# Shaping a minibinder against the nickel chaperone HypA

The target is HypA from Hyphomicrobiales, a metallochaperone that helps deliver nickel to maturing hydrogenases. The site combines a helical surface near its N-terminus with a neighboring strand, whose backbone can pair with a strand of the binder.

Target sequence: MHEASIAMSILRIAVTAMEDQHDAEVDLIRISIGKLKAIEPELLVHSFSALSKGTVCEKARLDYREIPVTVRCRSCEAISEIQRFRFHCAECRGTDLEILTGRELRVEKILAMPVQTRGLSKHVCGSC

Starting binder, 94 residues: GEEEIERRIDRRLQRFFRRLSKGVKRRRKKSSDGEIDYDYEIDEEAVDEAMRAFMEFLSNMLKTAKGEQKRKILQILEERYPDVMAALKLLNSQ

Co-folded model of the target and the binder:
Amino acid sequence: MHEASIAMSILRIAVTAMEDQHDAEVDLIRISIGKLKAIEPELLVHSFSALSKGTVCEKARLDYREIPVTVRCRSCEAISEIQRFRFHCAECRGTDLEILTGRELRVEKILAMPVQTRGLSKHVCGSC
Amino acid sequence: GEEEIERRIDRRLQRFFRRLSKGVKRRRKKSSDGEIDYDYEIDEEAVDEAMRAFMEFLSNMLKTAKGEQKRKILQILEERYPDVMAALKLLNSQ
């Protein structure tokens, strides 16, 4: 459900962005995903592929980028990357941390390509 | 009738699509050589709630529909909203 819901949201964003672009299809959608979101990339890609059939995104590649968890220690101001949900400062071992990154879920880019014109003709409606 | 069923589905689908398309803010749009730069922040909790609410609506409608009405509902979804139909098939296969 979770990855399917997110995939549907991504699809609707891309479809809406293409409403005014006739004879174009989506080639790539770039997504940034913070590690704290605990999103399964393979399930997200699979869900998107299934949902995108019959849309301008049918051939689109989903390019996801995972963003690590980084924190600032409020005690000593050190900035460090959190590994495997171990939330303590690497310098002073304090636990009073401000999360700087790792909560992202963004659609950052949609690359459109012209519909491939090879074999496209008005007497054969193969792509409309 | 069939027209009433279609109107109810369409109204709830439009609400659902609007909720799915909302991010925190669309900061800018830029077009260059077929590229469209977006900056949509997806509110994960809002998206999950929107999907859950829509699936509950469909479940209730299908549960109370009798055979012919059920087929009409599924036909409308497949003909008018193939992406919604794909979502139903995906969720049923999980």

Every gain, loss and unchanged result described here, like every structure, is computed rather than measured. Each design makes one or two swaps in the reference, the best binder so far, and the swaps carry forward only if the design becomes the new reference.

## The binder's second strand and its neighbors

What does methionine do in place of the binder's Ile42? The modelled interaction gets weaker. Ile42, on the second strand, rests against target Ile13 and Leu105 and shares a backbone hydrogen bond with Leu105. With methionine the binder has no reliable placement, which suggests that a flexible chain is a poor substitute for the compact, branched one.

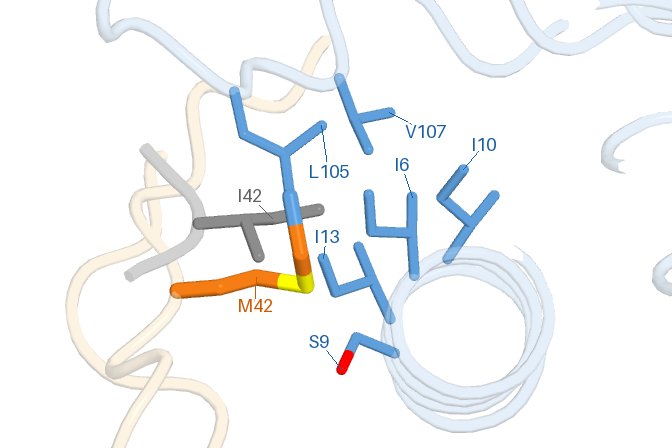
Methionine (orange) in place of Ile42 (gray), with target residues in blue, including Ile13 and Leu105. Throughout, dashed lines are the polar contacts of just the one model drawn; the description keeps to bonds found in a majority of the models.

How does the binder fare with serine in place of Asp37 and leucine in place of Glu41? The pair is predicted to be tolerated, and the reference stays. Loop residue 37 gives up its salt bridge to target Lys109, while strand residue 41 loses its bridge to target Arg106 but still lies against it. Neither charge pair seems essential here.

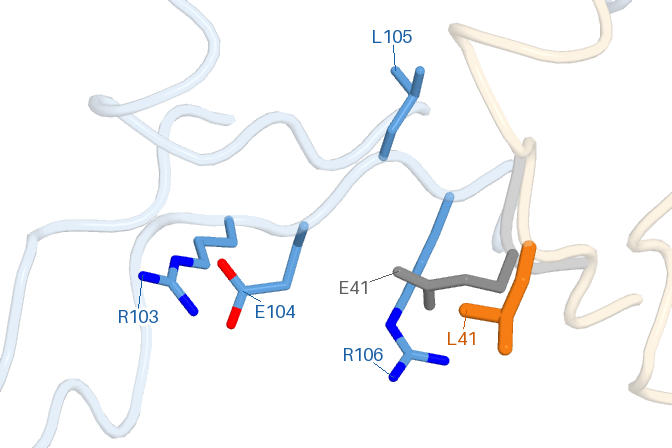
Leucine in place of Glu41, beside target Glu104 and Arg106.

What about asparagine in place of Ile42? This is predicted to be very damaging. No dependable arrangement of the complex remains, plausibly because a polar amide is ill suited to the greasy surface of target Ile13 and Leu105.

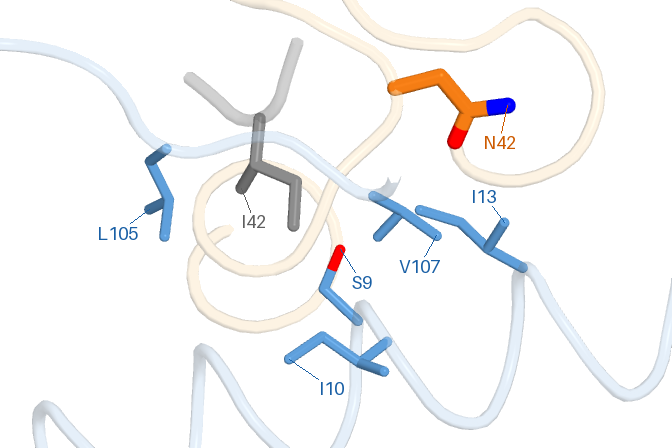
Asparagine in place of Ile42, overlaid on the earlier pose near target Ile13 and Leu105.

What follows from leucine in place of Ile42 together with glutamate in place of Asp48? The modelled interface deteriorates sharply, and the binder's position becomes uncertain. In the reference, Asp48 on the second helix hydrogen-bonds to target His2. Both swaps preserve chemical character, so branching or reach probably matters, though their effects cannot be separated.

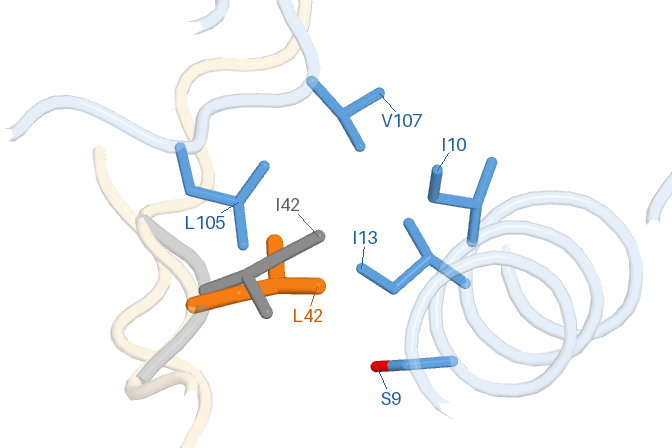
Leucine in place of Ile42, among target Ser9, Ile13 and Leu105.

Does tryptophan in place of Glu41 change anything? By the score it is about level with the reference and is not kept. The ring lies against target Glu104 and Arg106, and binder Tyr38 picks up target Ile13. The added packing may just offset the lost salt bridge to Arg106.

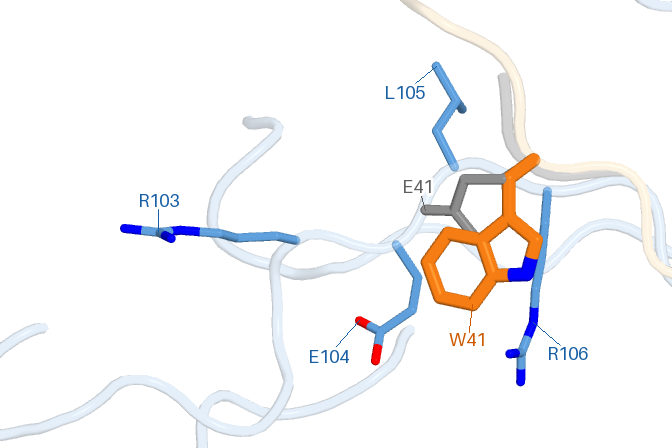
Tryptophan in place of Glu41, alongside target Glu104 and Arg106.

## The loop, strand and adjoining helices

What happens with methionine in place of Glu35 and alanine in place of Asp48? The modelled interaction gets much weaker, with no settled binding geometry. Loop residue Glu35 normally touches target Leu111 and forms a salt bridge with Lys109, while Asp48 bonds to target His2. Neither new side chain can supply those polar interactions, and either loss could be responsible.

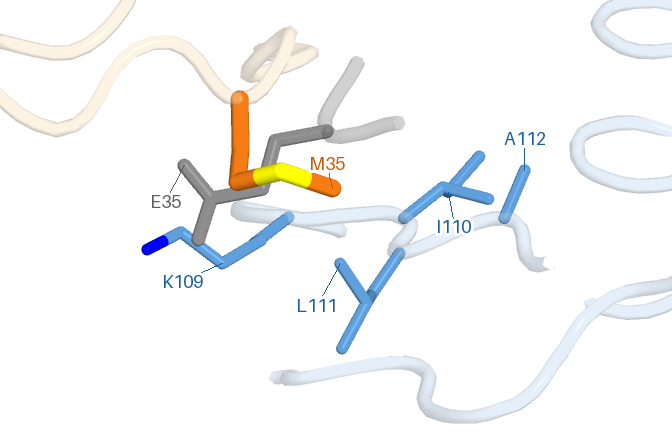
Methionine in place of Glu35, near target Lys109 and Leu111.

How do threonine in place of Leu20 and glutamine in place of Val47 turn out? They are expected to hurt badly, and the complex cannot be modelled with confidence. Leu20, on the first helix, only grazes target Met8 and Arg12, whereas Val47, on the second, nestles against target Ser5 and Ser9. Glutamine may be too long there, although threonine could also unsettle its helix.

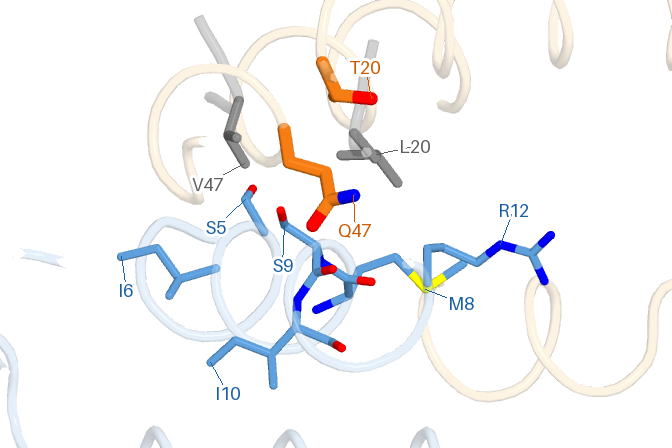
Glutamine in place of Val47 and threonine in place of Leu20, overlaid on the earlier pose by target Ser5, Met8, Ser9 and Arg12.

And proline in place of Asp39, with phenylalanine in place of Glu44? This design is far inferior by the score and finds no convincing placement. Asp39 hardly meets the target, but proline could distort its strand. Phenylalanine, on the second helix, cannot reproduce the hydrogen bond to target His2 or the salt bridge to target Lys37 that Glu44 makes.

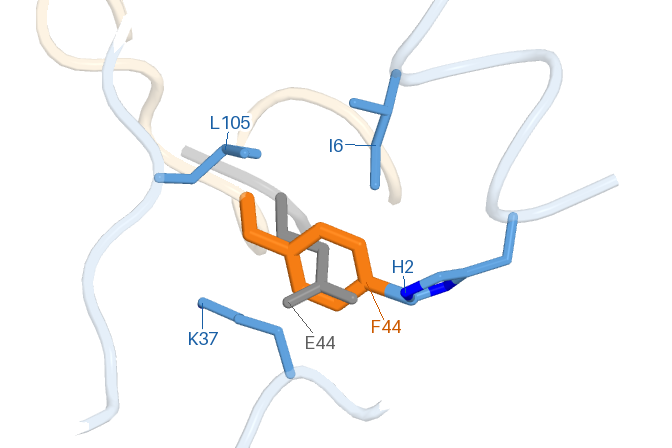
Phenylalanine in place of Glu44, with target His2, Ile6 and Lys37.

What comes of glutamate in place of Ser21 and tryptophan in place of Tyr38? The modelled interaction is essentially unchanged, so the reference stands. Neither residue at helix position 21 holds a lasting target contact. On the strand, tryptophan covers target Ala17 and Ile110 as tyrosine does, while binder Glu35 loses its packing against target Lys109.

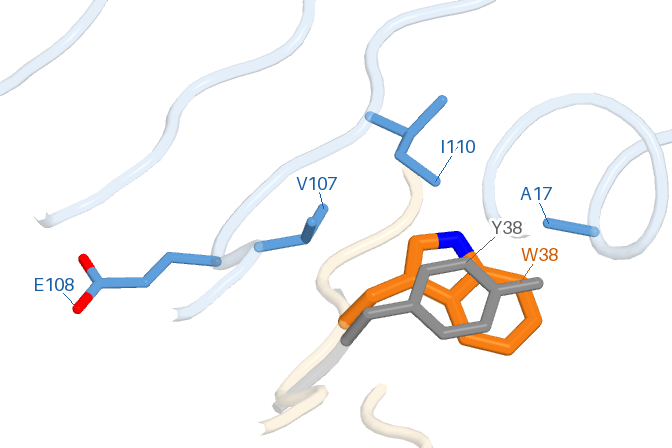
Tryptophan in place of Tyr38, next to target Ala17 and Ile110.

How does asparagine in place of Glu35 fare alone? It is predicted to be damaging and leaves the binding geometry unresolved. The shorter, neutral side chain cannot form a salt bridge with target Lys109, which may be how this version of the loop is held.

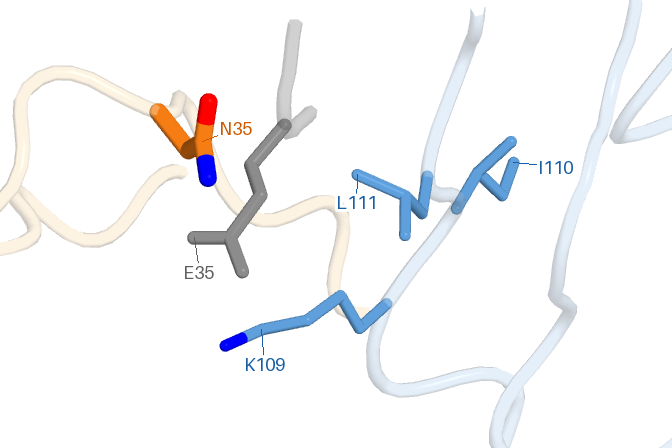
Asparagine in place of Glu35, overlaid on the earlier pose near target Lys109 and Leu111.

## The helical face and the loop

What does tyrosine do in place of Leu90, on the binder's fourth helix? The modelled interface improves, and this design becomes the reference. Leucine touches target Ser47, Ala50 and Leu51; tyrosine lies against His46, Ser47 and Ala50 and hydrogen-bonds to Ser47. A ring with a polar tip seems to suit this partly polar patch. Binder Ile36 also gains contact with target Ala17.

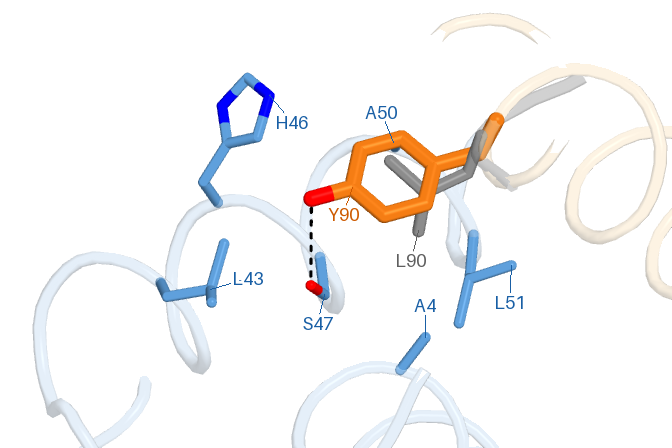
Tyrosine in place of Leu90, with target His46, Ser47, Ala50 and Leu51.

Where do arginine in place of Lys29 and lysine in place of Glu35 lead? The modelled interaction becomes far weaker, and no trustworthy pose emerges. Loop residue Lys29 only brushes target Ala17, Asp20 and Gln21. Reversing the charge that faces target Lys109 is the likelier cause, given the other swaps at position 35, but it is not isolated here.

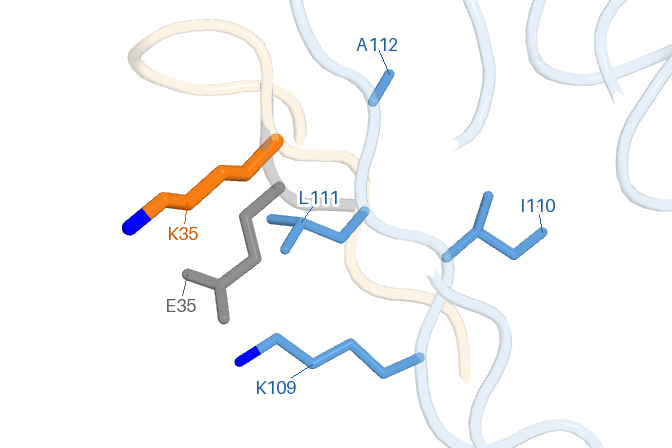
Lysine in place of Glu35, near target Lys109 and Leu111.

What is the effect of phenylalanine in place of Met51, on the second helix? It is expected to hurt. The ring keeps methionine's contacts with target Ser5 and Met8 and adds Met1 and Ala4. Elsewhere, binder Ile36 leaves target Ala17, and binder Arg27 nears the like-charged target Arg106. The rigid ring may shift the binder, so touching more need not mean fitting better.

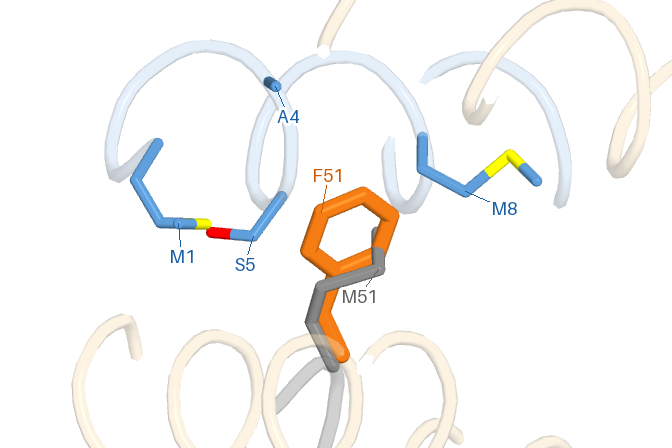
Phenylalanine in place of Met51, among target Met1, Ala4, Ser5 and Met8.

What if arginine in place of Lys29 comes with methionine in place of Glu44? The design is inferior by the score. Arg29 makes no lasting contact, and Met44 touches target His2, Ile6 and Lys37 without glutamate's hydrogen bond or salt bridge. Binder Glu41 also loses its bridge to target Arg106, and binder Ile36 its contact with target Ala17. Extra packing apparently does not cover these losses.

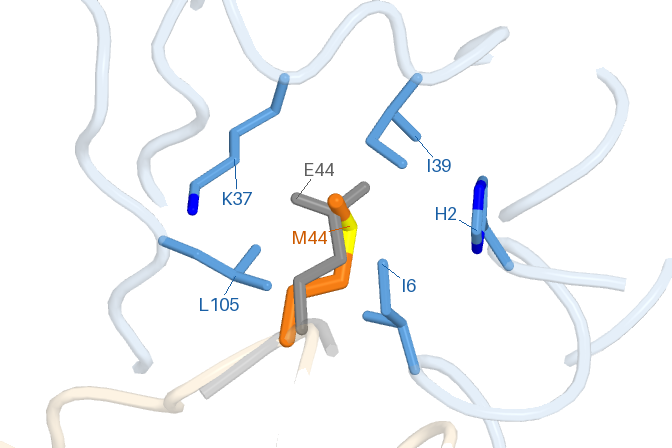
Methionine in place of Glu44, beside target His2, Ile6 and Lys37.

How does the binder respond to tyrosine in place of Phe17 and proline in place of Ile36? The modelled interaction gets much stronger, and both swaps enter the reference. Tyr17, on the first helix, leans on target Arg12 as phenylalanine does. Pro36 gives up contact with target Ala17 and a backbone hydrogen bond to target Ile110, while binder Gly34 and Glu35 release target Ala112 and Lys109. Binder Tyr40 gains packing against target Val107, and binder Arg27 approaches target Arg106. These contacts, mostly losses, do not explain the gain.

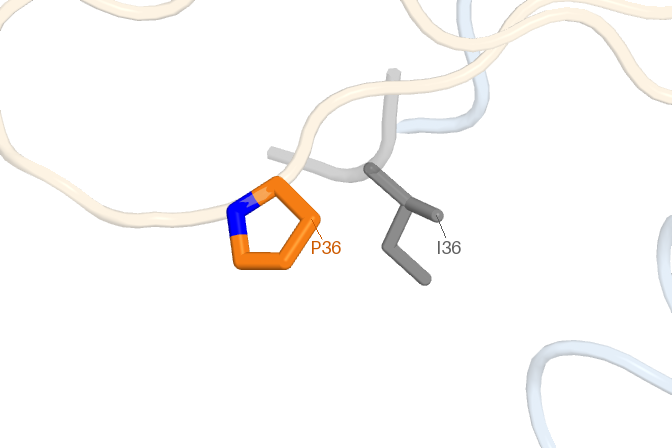
Proline in place of Ile36, with the old binder overlaid on the new pose and no target residue close enough to draw.

## Around the target's first helix and strand edge

What about arginine in place of Tyr17 with aspartate in place of Ser21? The pair is predicted to be advantageous and gives a new reference. Arg17 still lies against target Arg12 despite their like charges, and Asp21 forms a salt bridge with Arg12 where serine has no steady partner. That bridge plausibly outweighs the repulsion, though neither swap is tested alone.

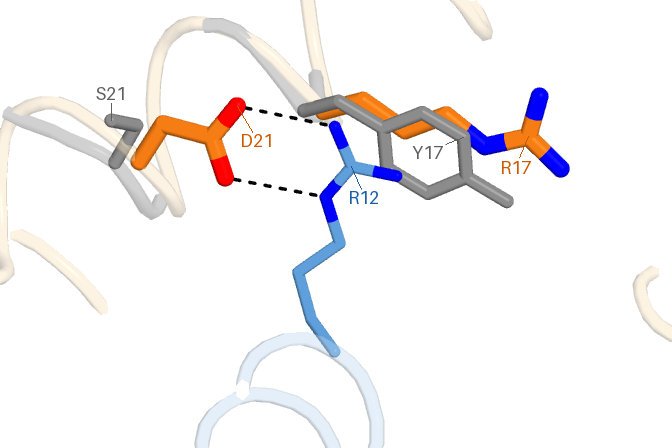
Arginine in place of Tyr17 and aspartate in place of Ser21, around target Arg12.

What results from tyrosine in place of Val24 and asparagine in place of Glu44? The modelled interface deteriorates greatly. Position 24, on the first strand, still meets target Ile13. Asn44 touches target His2, Lys37 and Leu105 but trades the Lys37 salt bridge for a hydrogen bond, and binder Tyr38 gains target Ala17 and Ile110. Lost charge would fit the other designs altering position 44, although tyrosine's bulk may contribute.

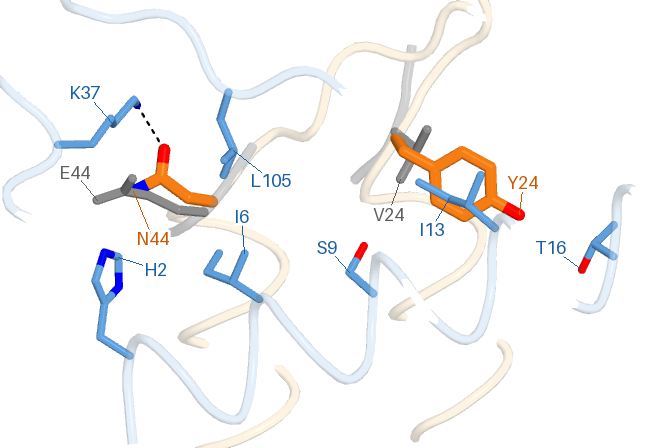
Asparagine in place of Glu44 and tyrosine in place of Val24, with target His2, Ile13, Lys37 and Leu105.

Does valine in place of Asp39 make a difference? It is predicted to be tolerated, without a gain, and is not carried forward. Valine removes a negative charge near target Glu108 and settles against target Arg106, as does binder Glu41. The contacts look favorable and do not explain the flat result.

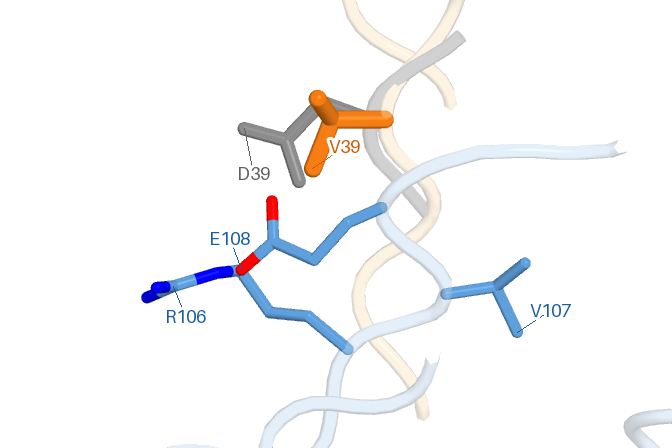
Valine in place of Asp39, beside target Arg106, Val107 and Glu108.

What do glutamate in place of Asp37 and leucine in place of Ala87 bring? They are expected to help, and the design becomes the reference. Both original residues only skim the target. The longer Glu37 forms a salt bridge with target Lys109, and Leu87, on the fourth helix, reaches target Met8 and Leu51. Binder Met51 also gains target Met1, and binder Tyr90 gains target Leu51. Added reach at either position could account for this.

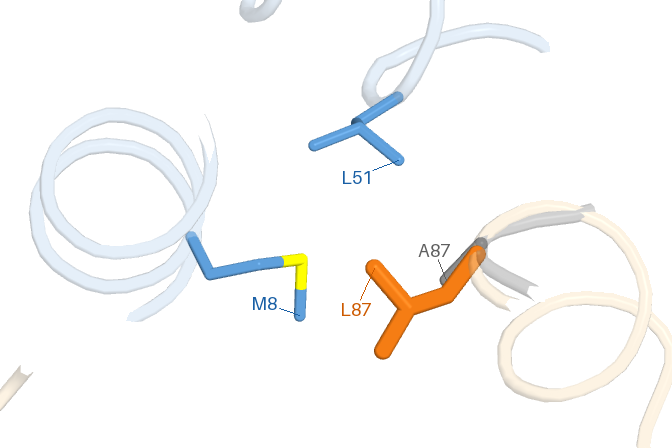
Leucine in place of Ala87, near target Met8 and Leu51.

## The whole interface

That design is the best overall, far superior to the start by the score and with a confidently predicted interface. It carries Arg17, Asp21, Pro36, Glu37, Leu87 and Tyr90.

Final binder sequence: GEEEIERRIDRRLQRFRRRLDKGVKRRRKKSSDGEPEYDYEIDEEAVDEAMRAFMEFLSNMLKTAKGEQKRKILQILEERYPDVMALLKYLNSQ

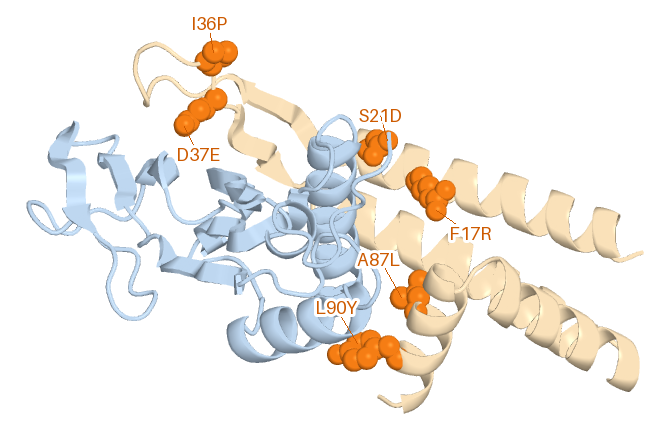
The final complex, with the target pale blue, the binder pale orange and side chains that differ from the start as orange spheres.

The predictions favor a binder strand whose Tyr40 and Ile42 pair with the backbone of target Val107 and Leu105 while covering target Ile13. Position 42 does best as isoleucine. On the binder's second helix, they favor an acid at 44 for target Lys37, aspartate at 48 for target His2, a small hydrophobic residue at 47 and flexible methionine at 51, though the evidence for 44, 47 and 48 comes from paired swaps.

Around that core, the favored binder offers tyrosine at 90 to target Ser47, leucine at 87 to target Met8 and Leu51, and acids at 21 and 37 to target Arg12 and Lys109. Of these, only the tyrosine is tested alone. Proline at 36 accompanies a large predicted gain of unclear cause, while binder positions 38 and 41 accept the swaps tried.

The predictions argue against replacing the binder's Ile42, neutralizing its Glu44 or putting phenylalanine at 51, and less directly against proline within the paired strand. They also favor keeping binder Glu35 as long as its loop engages target Lys109.